Client: The target is a transferase with this sequence: MARLARRVQVENDFGEIMHYDRHTGGGFVSPHARVPESVPVGWGTYVEKGAVVGHGCRLGDGTWIDRDVVLGRDVRVGDNVRIAPEARVGDRARVGSGARVGRRVLVEAGAVVPPDEIVPDDATVRRRGGLRSGYDVAA

The starting nanobody is: QLQLVESGGGLVQAGGSLRLSCTASGSTFSMGWFRQGPGKEREFVAVIYVKEGDTYYVDSVKGRFTISRDNAKNTLYLQMNSLKSEDTAVYYCAAITRGRPPHLYWGKGTRVTVSS

The two are predicted to dock like this:
């Protein structure tokens, strides 16, 4: 999508004017975030200031990557995901659609956050033999 | 809960035109059309941002499809001209509501079949 206006202004529900660049995939990326042009960012997805996204990632639709989140290489994030500030998602991890990842959560490389999972603040999601996460999910 | 009601799908010959409509039950920040063809993943077609009116299209439909919105009726349109067989798909209306975080809602879809 070359030749379209890169910088856009979006009013949020609090009346603030937020500034984003239009990105591959239709999503909006803060000019203060680092997202490779080759990484598709889905429609309705916002990547906030300070976020850093590695190469090979794919971000779904309607997802919110909050400030200072770090995604490693080859991470897959589904639709309607919320990743709270300062969370870190390791290389090749998968975050299922509808998941909510709390503040400062560490998702280990290769770990899987199941769809609709709620990961509390400060938790660590561990890779366990290629199955789901490394912490106990809701019974 | 935002409700999205699509209409306007049907059977049309290649080269023909069709207009899809989608009515939202409440305020939206952005609305769009996505489609899923036989054996394919759902793909982006077009979006419009309500306040600024900015529009974006997938390259394969540029110049043929026009997205528009009637703000008074909360209704999204997709005017599809010069239809091709590859445009055959179920077309989904989608909307993002205002907020932090925003919420993405989907309609049930309306089928468009383009015959040669």
């Amino acid at each position: 999508m070359a030749r379209l206006a890169r910088r856009v202004q979006v009013e949020n529900d609090f009346g603030e004017i937020m500034h984003y660049d239009r990105h591959t995939g239709g999503g909006f990326v803060s000019p203060h975030a680092r997202v490779p042009e080759s990484v598709p960012v889905g429609w309705g997805t916002y990547v906030e200031k300070g976020a850093v996204v590695g190469h090979g990632c794919r971000l779904g639709d309607g997802t919110w990557i909050d400030r200072d989140v770090v995604l490693g290489r080859d991470v897959r994030v589904g639709d309607n995901v919320r990743i709270a500030p300062e969370a870190r998602v390791g290389d090749r991890a998968r975050v299922g659609s509808g998941a909510r990842v709390g503040r400062r959560v560490l998702v280990e490389a290769g770990a899987v956050v199941p769809p609709d999972e709620i990961v509390p603040d400060d938790a660590t999601v561990r890779r366990r033999g290629g199955l789901r996460s490394g912490y106990d999910v809701a019974a | 809960q935002l409700q999205l009601v699509e209409s306007g799908g049907g059977l049309v010959q290649a080269g023909g035109s069709l207009r899809l409509s989608c009515t939202a039950s409440g305020s939206t920040f952005s609305m769009g059309w996505f489609r899923q063809g036989p054996g394919k993943e759902r793909e982006f077609v077009a979006v419009i941002y309500v306040k600024e009116g900015d529009t974006y299209y997938v390259d394969s439909v540029k110049g043929r499809f026009t997205i528009s919105r009637d703000n008074a009726k909360n209704t999204l349109y997709l005017q599809m001209n010069s239809l091709k067989s590859e445009d055959t798909a179920v077309y989904y209306c989608a909307a993002i509501t205002r907020g932090r975080p925003p919420h993405l809602y989907w309609g049930k879809g309306t089928r468009v079949t383009v015959s040669s």

How does it sit on the target?

Consultant: It has no reliably predicted placement, so its contacts are unknown. All structures and binding effects here come from computation rather than experiment. Numbering runs sequentially along each chain, not by an antibody scheme.

Client: The first step puts I96H and R98K into CDR3, the binder's third binding loop. What happens?

Consultant: The pair is computed to be unfavorable and is dropped. Lysine keeps the charge, while histidine makes a hydrophobic position more polar, but no dependable contacts explain the result.

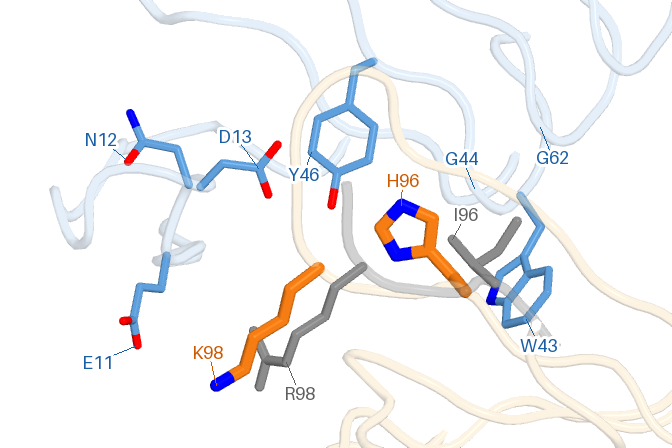
I96H and R98K near target Glu11, Trp43 and Tyr46, with old side chains gray, new ones orange and target residues blue. Here and below, any dashes link polar atoms that lie close in one sampled model; the discussion ignores those that don't recur across predictions.

Client: What about S30N in CDR1 with D54E in CDR2?

Consultant: That design is predicted to bind more weakly than the parent sequence. Both side chains grow and stay polar, and the binder's placement remains uncertain.

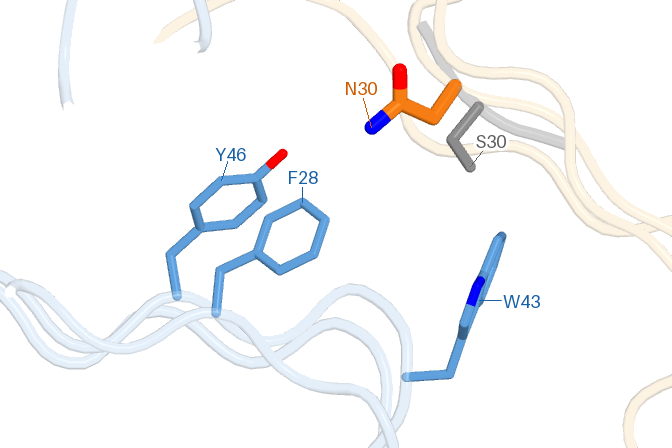
S30N with target Phe28, Trp43 and Tyr46.

Client: And K51R with E52F, both in CDR2?

Consultant: Weaker binding is predicted. Keeping a positive charge while trading an acid for an aromatic ring yields no settled interface.

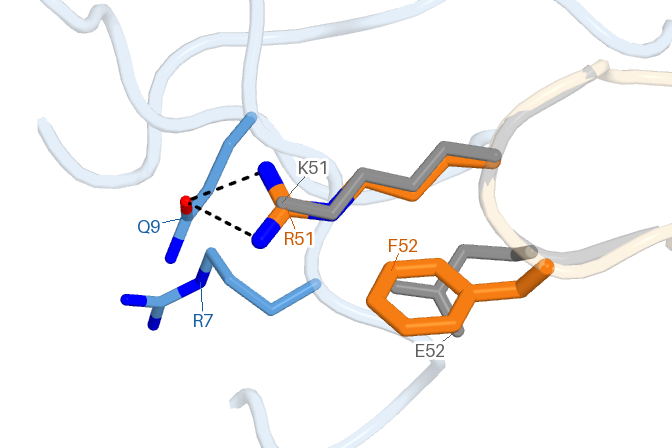
K51R and E52F near target Arg7 and Gln9, with the old binder overlaid on the new pose.

Client: Suppose Y56H, beside CDR2, joins G99V and P102V in CDR3?

Consultant: Together they are computed to be unfavorable. Replacing flexible glycine and rigid proline with branched valines may reshape the loop, though there is no trustworthy pose to check.

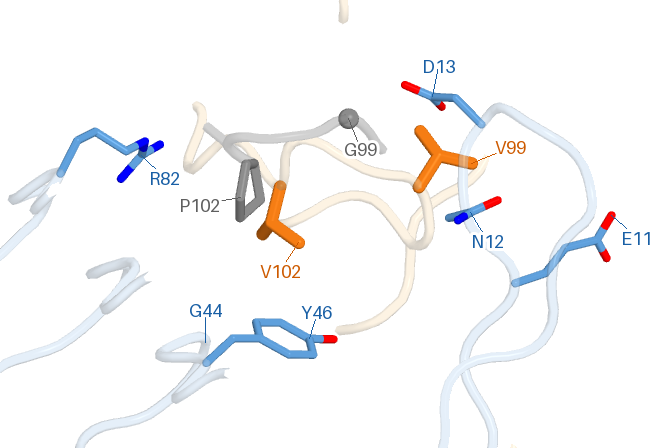
P102V and G99V near target Asn12, Tyr46 and Arg82.

Client: How does F29E in CDR1 fare with K51R?

Consultant: Predicted binding is essentially unchanged, so the parent sequence stays. Contacts do emerge: binder Glu29 hydrogen-bonds to target Tyr46, and binder Arg51 to the backbone of target Gln9. Such bonds may only repay the cost of shedding water.

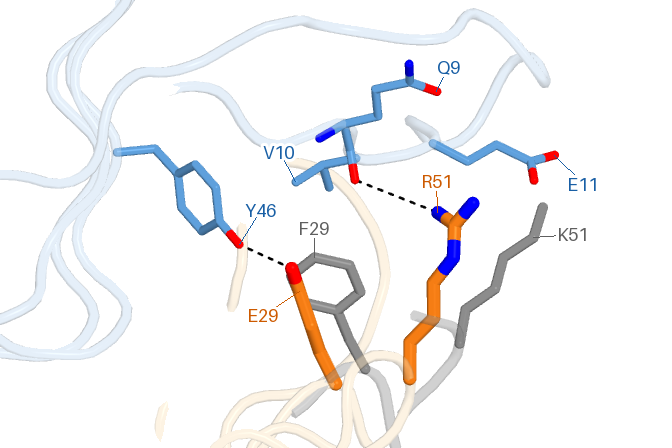
F29E and K51R with target Gln9 and Tyr46.

Client: What comes of R100E, P101N and H103G in CDR3?

Consultant: The trio is predicted to bind more weakly. It reverses a charge and probably loosens the loop, but with no clear placement the cause stays open.

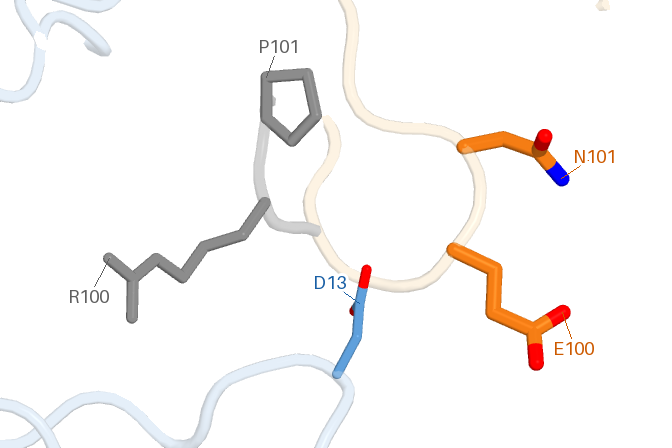
R100E and P101N near target Asp13, with the old binder overlaid on the new pose.

Client: And M31L, at the end of CDR1, with P101D and H103Q?

Consultant: This is also computed to be unfavorable. Flexible polar side chains replace two rings in CDR3, and again the binder finds no definite site.

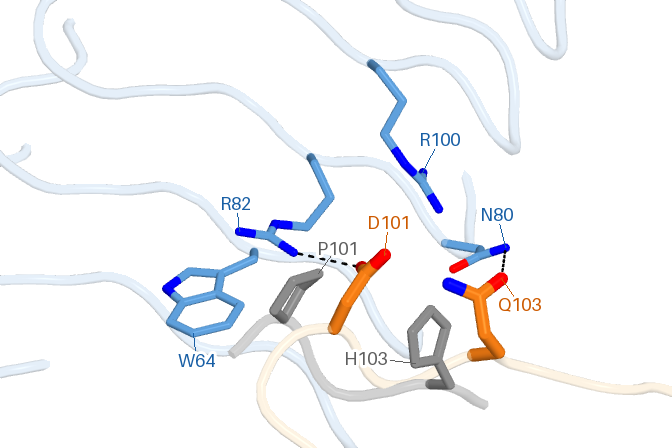
P101D and H103Q near target Trp64, Asn80 and Arg82.

Client: What about one mutation in each loop: S30H, E52F and R100K?

Consultant: The prediction is weaker binding, so the starting design remains the parent sequence. Two rings are added and position 100 stays positive, but no reliable contacts suggest a reason.

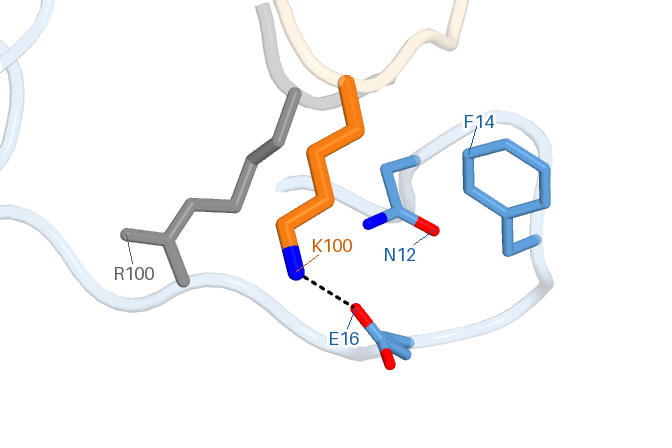
R100K near target Asn12, Phe14 and Glu16, with the old binder overlaid on the new pose.

Client: Next is T28V in CDR1, with G99P and R100P in CDR3.

Consultant: This design is predicted to bind more tightly and becomes the parent sequence. It has a defined pose, with binder Pro99 against target Tyr46 and binder Pro100 against target Asn12 and Trp64. Binder Val28 makes no lasting contact. Positions 99 to 102 are now all proline, which probably stiffens the loop and offers nonpolar rings to the target's aromatic side chains. No single mutation can take the credit, though.

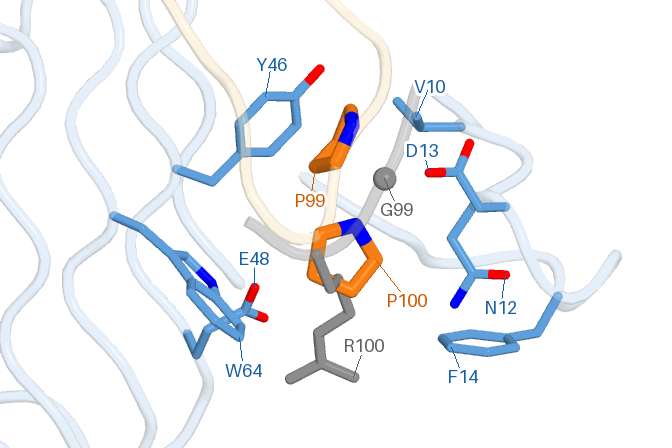
R100P and G99P with target Asn12, Tyr46 and Trp64.

Client: From that parent sequence, what do S30W and P101N do?

Consultant: Binder Ser30 touches and hydrogen-bonds to target Trp43, while binder Pro101 rests on target Trp64 and Arg82. Replacing them is computed to be strongly unfavorable, and the defined pose is lost. Tryptophan may crowd a spot suited to serine, and asparagine lacks proline's ring; either could be responsible.

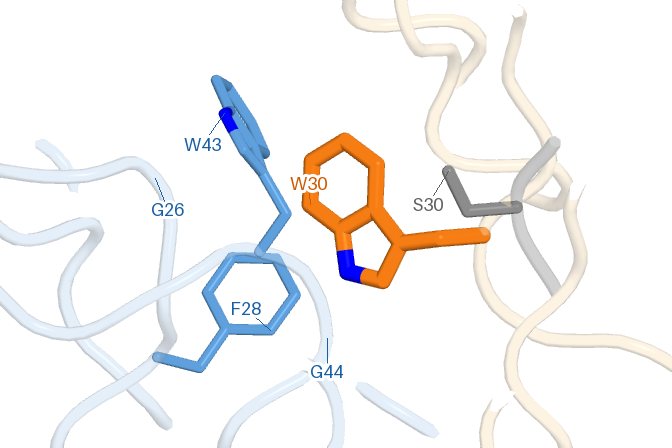
S30W beside target Phe28 and Trp43.

Client: How about R98L and P99L?

Consultant: Binder Arg98 only grazes target Glu11, and binder Pro99 lies against target Tyr46. With both as leucine, the design is predicted to bind more weakly. Its placement turns uncertain, suggesting that hydrophobic bulk alone does not hold this loop in position.

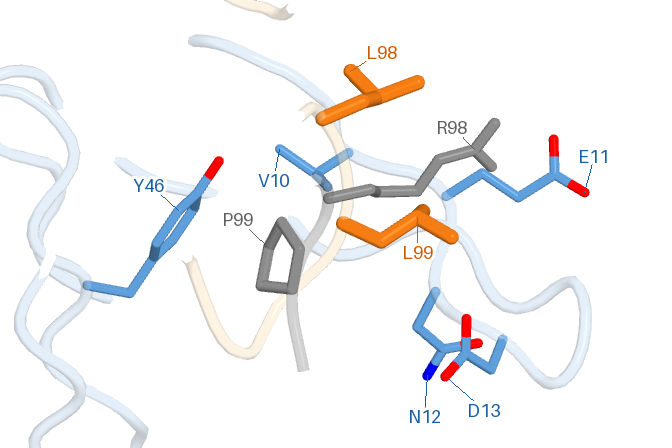
P99L and R98L near target Glu11 and Tyr46.

Client: And P100R with P101L?

Consultant: Both prolines lean on target Trp64, the first also meeting target Asn12 and the second target Arg82. Much weaker binding is predicted, with no stable arrangement left. Longer, more mobile side chains probably spoil the compact fit around that tryptophan.

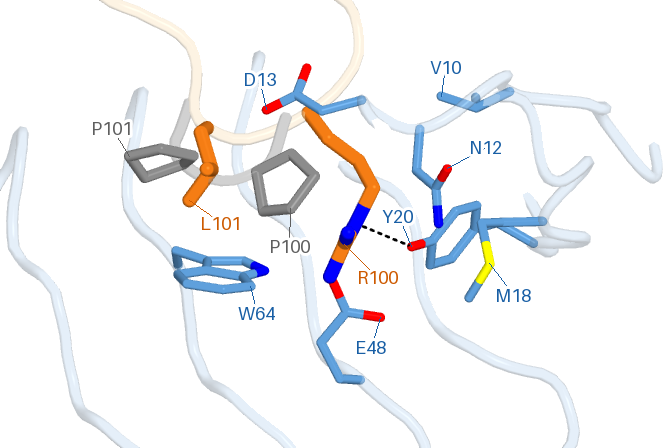
P100R and P101L near target Asn12 and Trp64.

Client: What follows from T97S, P99G and P101N?

Consultant: Binder Thr97 has no consistent partner, while the two prolines cover target Tyr46, Trp64 and Arg82 between them. The step is computed to be highly unfavorable, and no contacts can be assigned afterward. Removing both prolines may leave the loop too mobile, though their separate contributions are unknown.

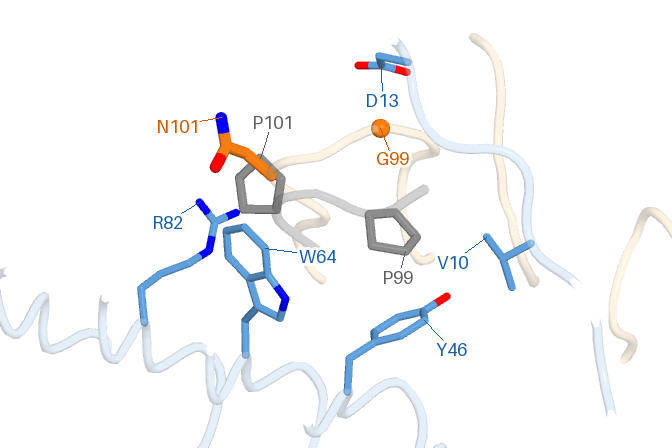
P99G and P101N with target Tyr46, Trp64 and Arg82.

Client: Consider E52Y, P101L and P102S.

Consultant: Binder Glu52 has no steady hold on the target, and Pro101 meets target Trp64 and Arg82. Binder Pro102 nestles among target Tyr46, Gly62 and Trp64, its backbone hydrogen-bonded to Arg82. The variant is predicted to bind far more weakly and loses its defined placement. Serine could still offer that backbone bond, so lost ring packing or loop shape seems the likelier cause.

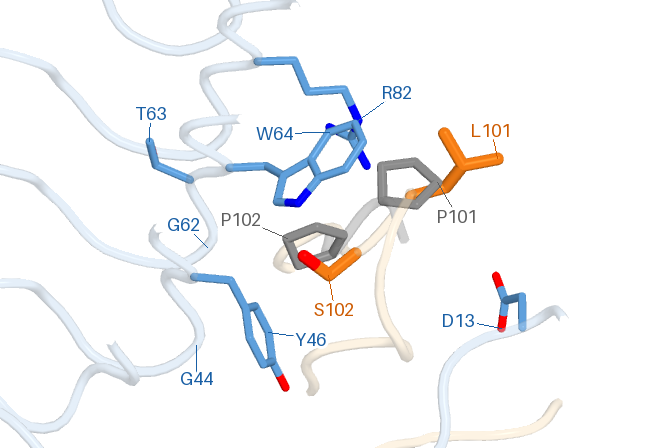
P102S and P101L near target Tyr46, Gly62, Trp64 and Arg82.

Client: Further along CDR3, what about H103T and L104M?

Consultant: Binder His103 hydrogen-bonds to target Arg82. Binder Leu104 sits against target Trp43, Asp61 and Asp79, with a backbone hydrogen bond to Asn80. The pair is computed to be very unfavorable, leaving the pose unresolved and the parent sequence in place. Threonine may be too short to reach the arginine, and flexible methionine may fit less snugly than branched leucine.

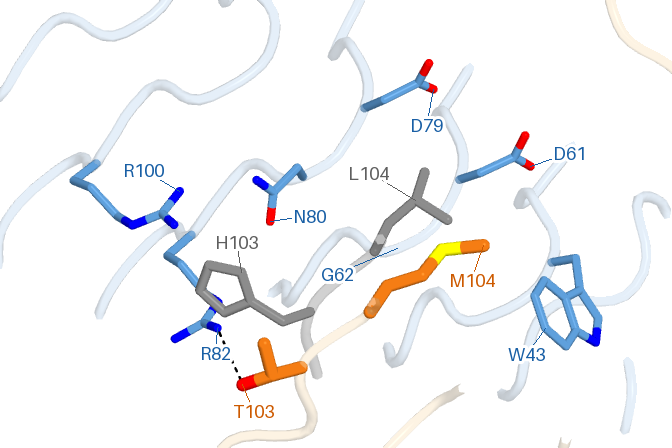
L104M and H103T near target Trp43, Asp79, Asn80 and Arg82.

Client: And R98P with P99G?

Consultant: Beforehand, binder Arg98 just brushes target Glu11, and binder Pro99 rests on target Tyr46. The new design is predicted to bind much more tightly and becomes the parent sequence. Binder Pro98 has no persistent contact, and Gly99 only skims target Val10 and Tyr46. Elsewhere, binder Pro100 gains packing against target Tyr46, while binder Tyr49 leaves target Phe28.

The benefit therefore looks indirect: proline followed by glycine may turn the loop so that Pro100 seats better. P99G also appears in an unfavorable step, alongside T97S and P101N, so glycine here is no guarantee of a gain.

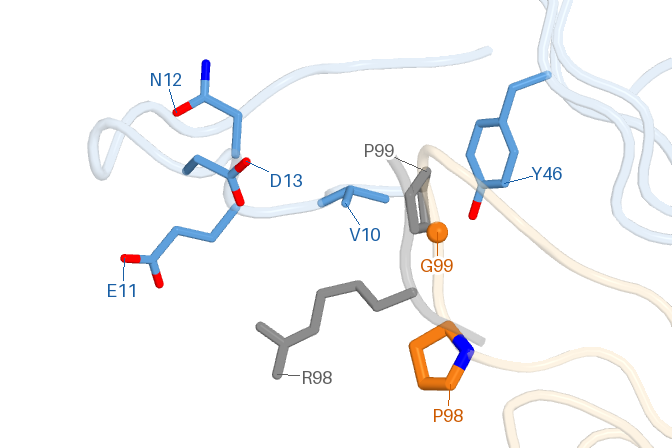
P99G and R98P near target Val10, Glu11 and Tyr46.

Client: Which design comes out best overall?

Consultant: That one, which carries T28V, R98P and R100P, with position 99 back at its original glycine. It is predicted to bind far more tightly than the start, though its interface is modelled with only moderate confidence.

Its sequence is: QLQLVESGGGLVQAGGSLRLSCTASGSVFSMGWFRQGPGKEREFVAVIYVKEGDTYYVDSVKGRFTISRDNAKNTLYLQMNSLKSEDTAVYYCAAITPGPPPHLYWGKGTRVTVSS

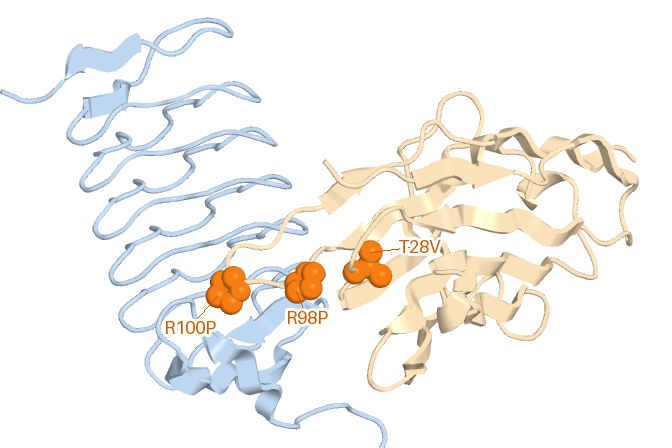
The final complex, with the target pale blue, the binder pale orange and the side chains changed by T28V, R98P and R100P as orange spheres.

Client: So what does this target want from a binder?

Consultant: The predictions favor a well-shaped CDR3 that lays compact nonpolar side chains on the target's aromatic ones. Binder Pro100, Pro101 and Pro102 gather around target Trp64, and between them also reach Val10, Tyr46 and Arg82. Binder Pro98 and Gly99 appear to position that stretch. Binder His103 lies against target Asn80, which also hydrogen-bonds to the backbone of binder Leu104.

Target Trp43 is the other hub. It takes a hydrogen bond from the binder's small Ser30 and is surrounded by the binder's largely hydrophobic Phe34, Val47, Tyr49, Ala94, Ile96 and Leu104. Beyond these, binder Phe29 meets target Phe28, binder Asp54 and Tyr56 touch target Leu4, and binder Glu52 forms a salt bridge with target Arg22.

The predictions argue against enlarging binder Ser30, replacing the prolines at 100 to 102, or altering His103 and Leu104. Every step that removes Pro101 is computed to be unfavorable, whether the substitute is polar, acidic or hydrophobic. Because the mutations always come in groups, each of these preferences remains an inference.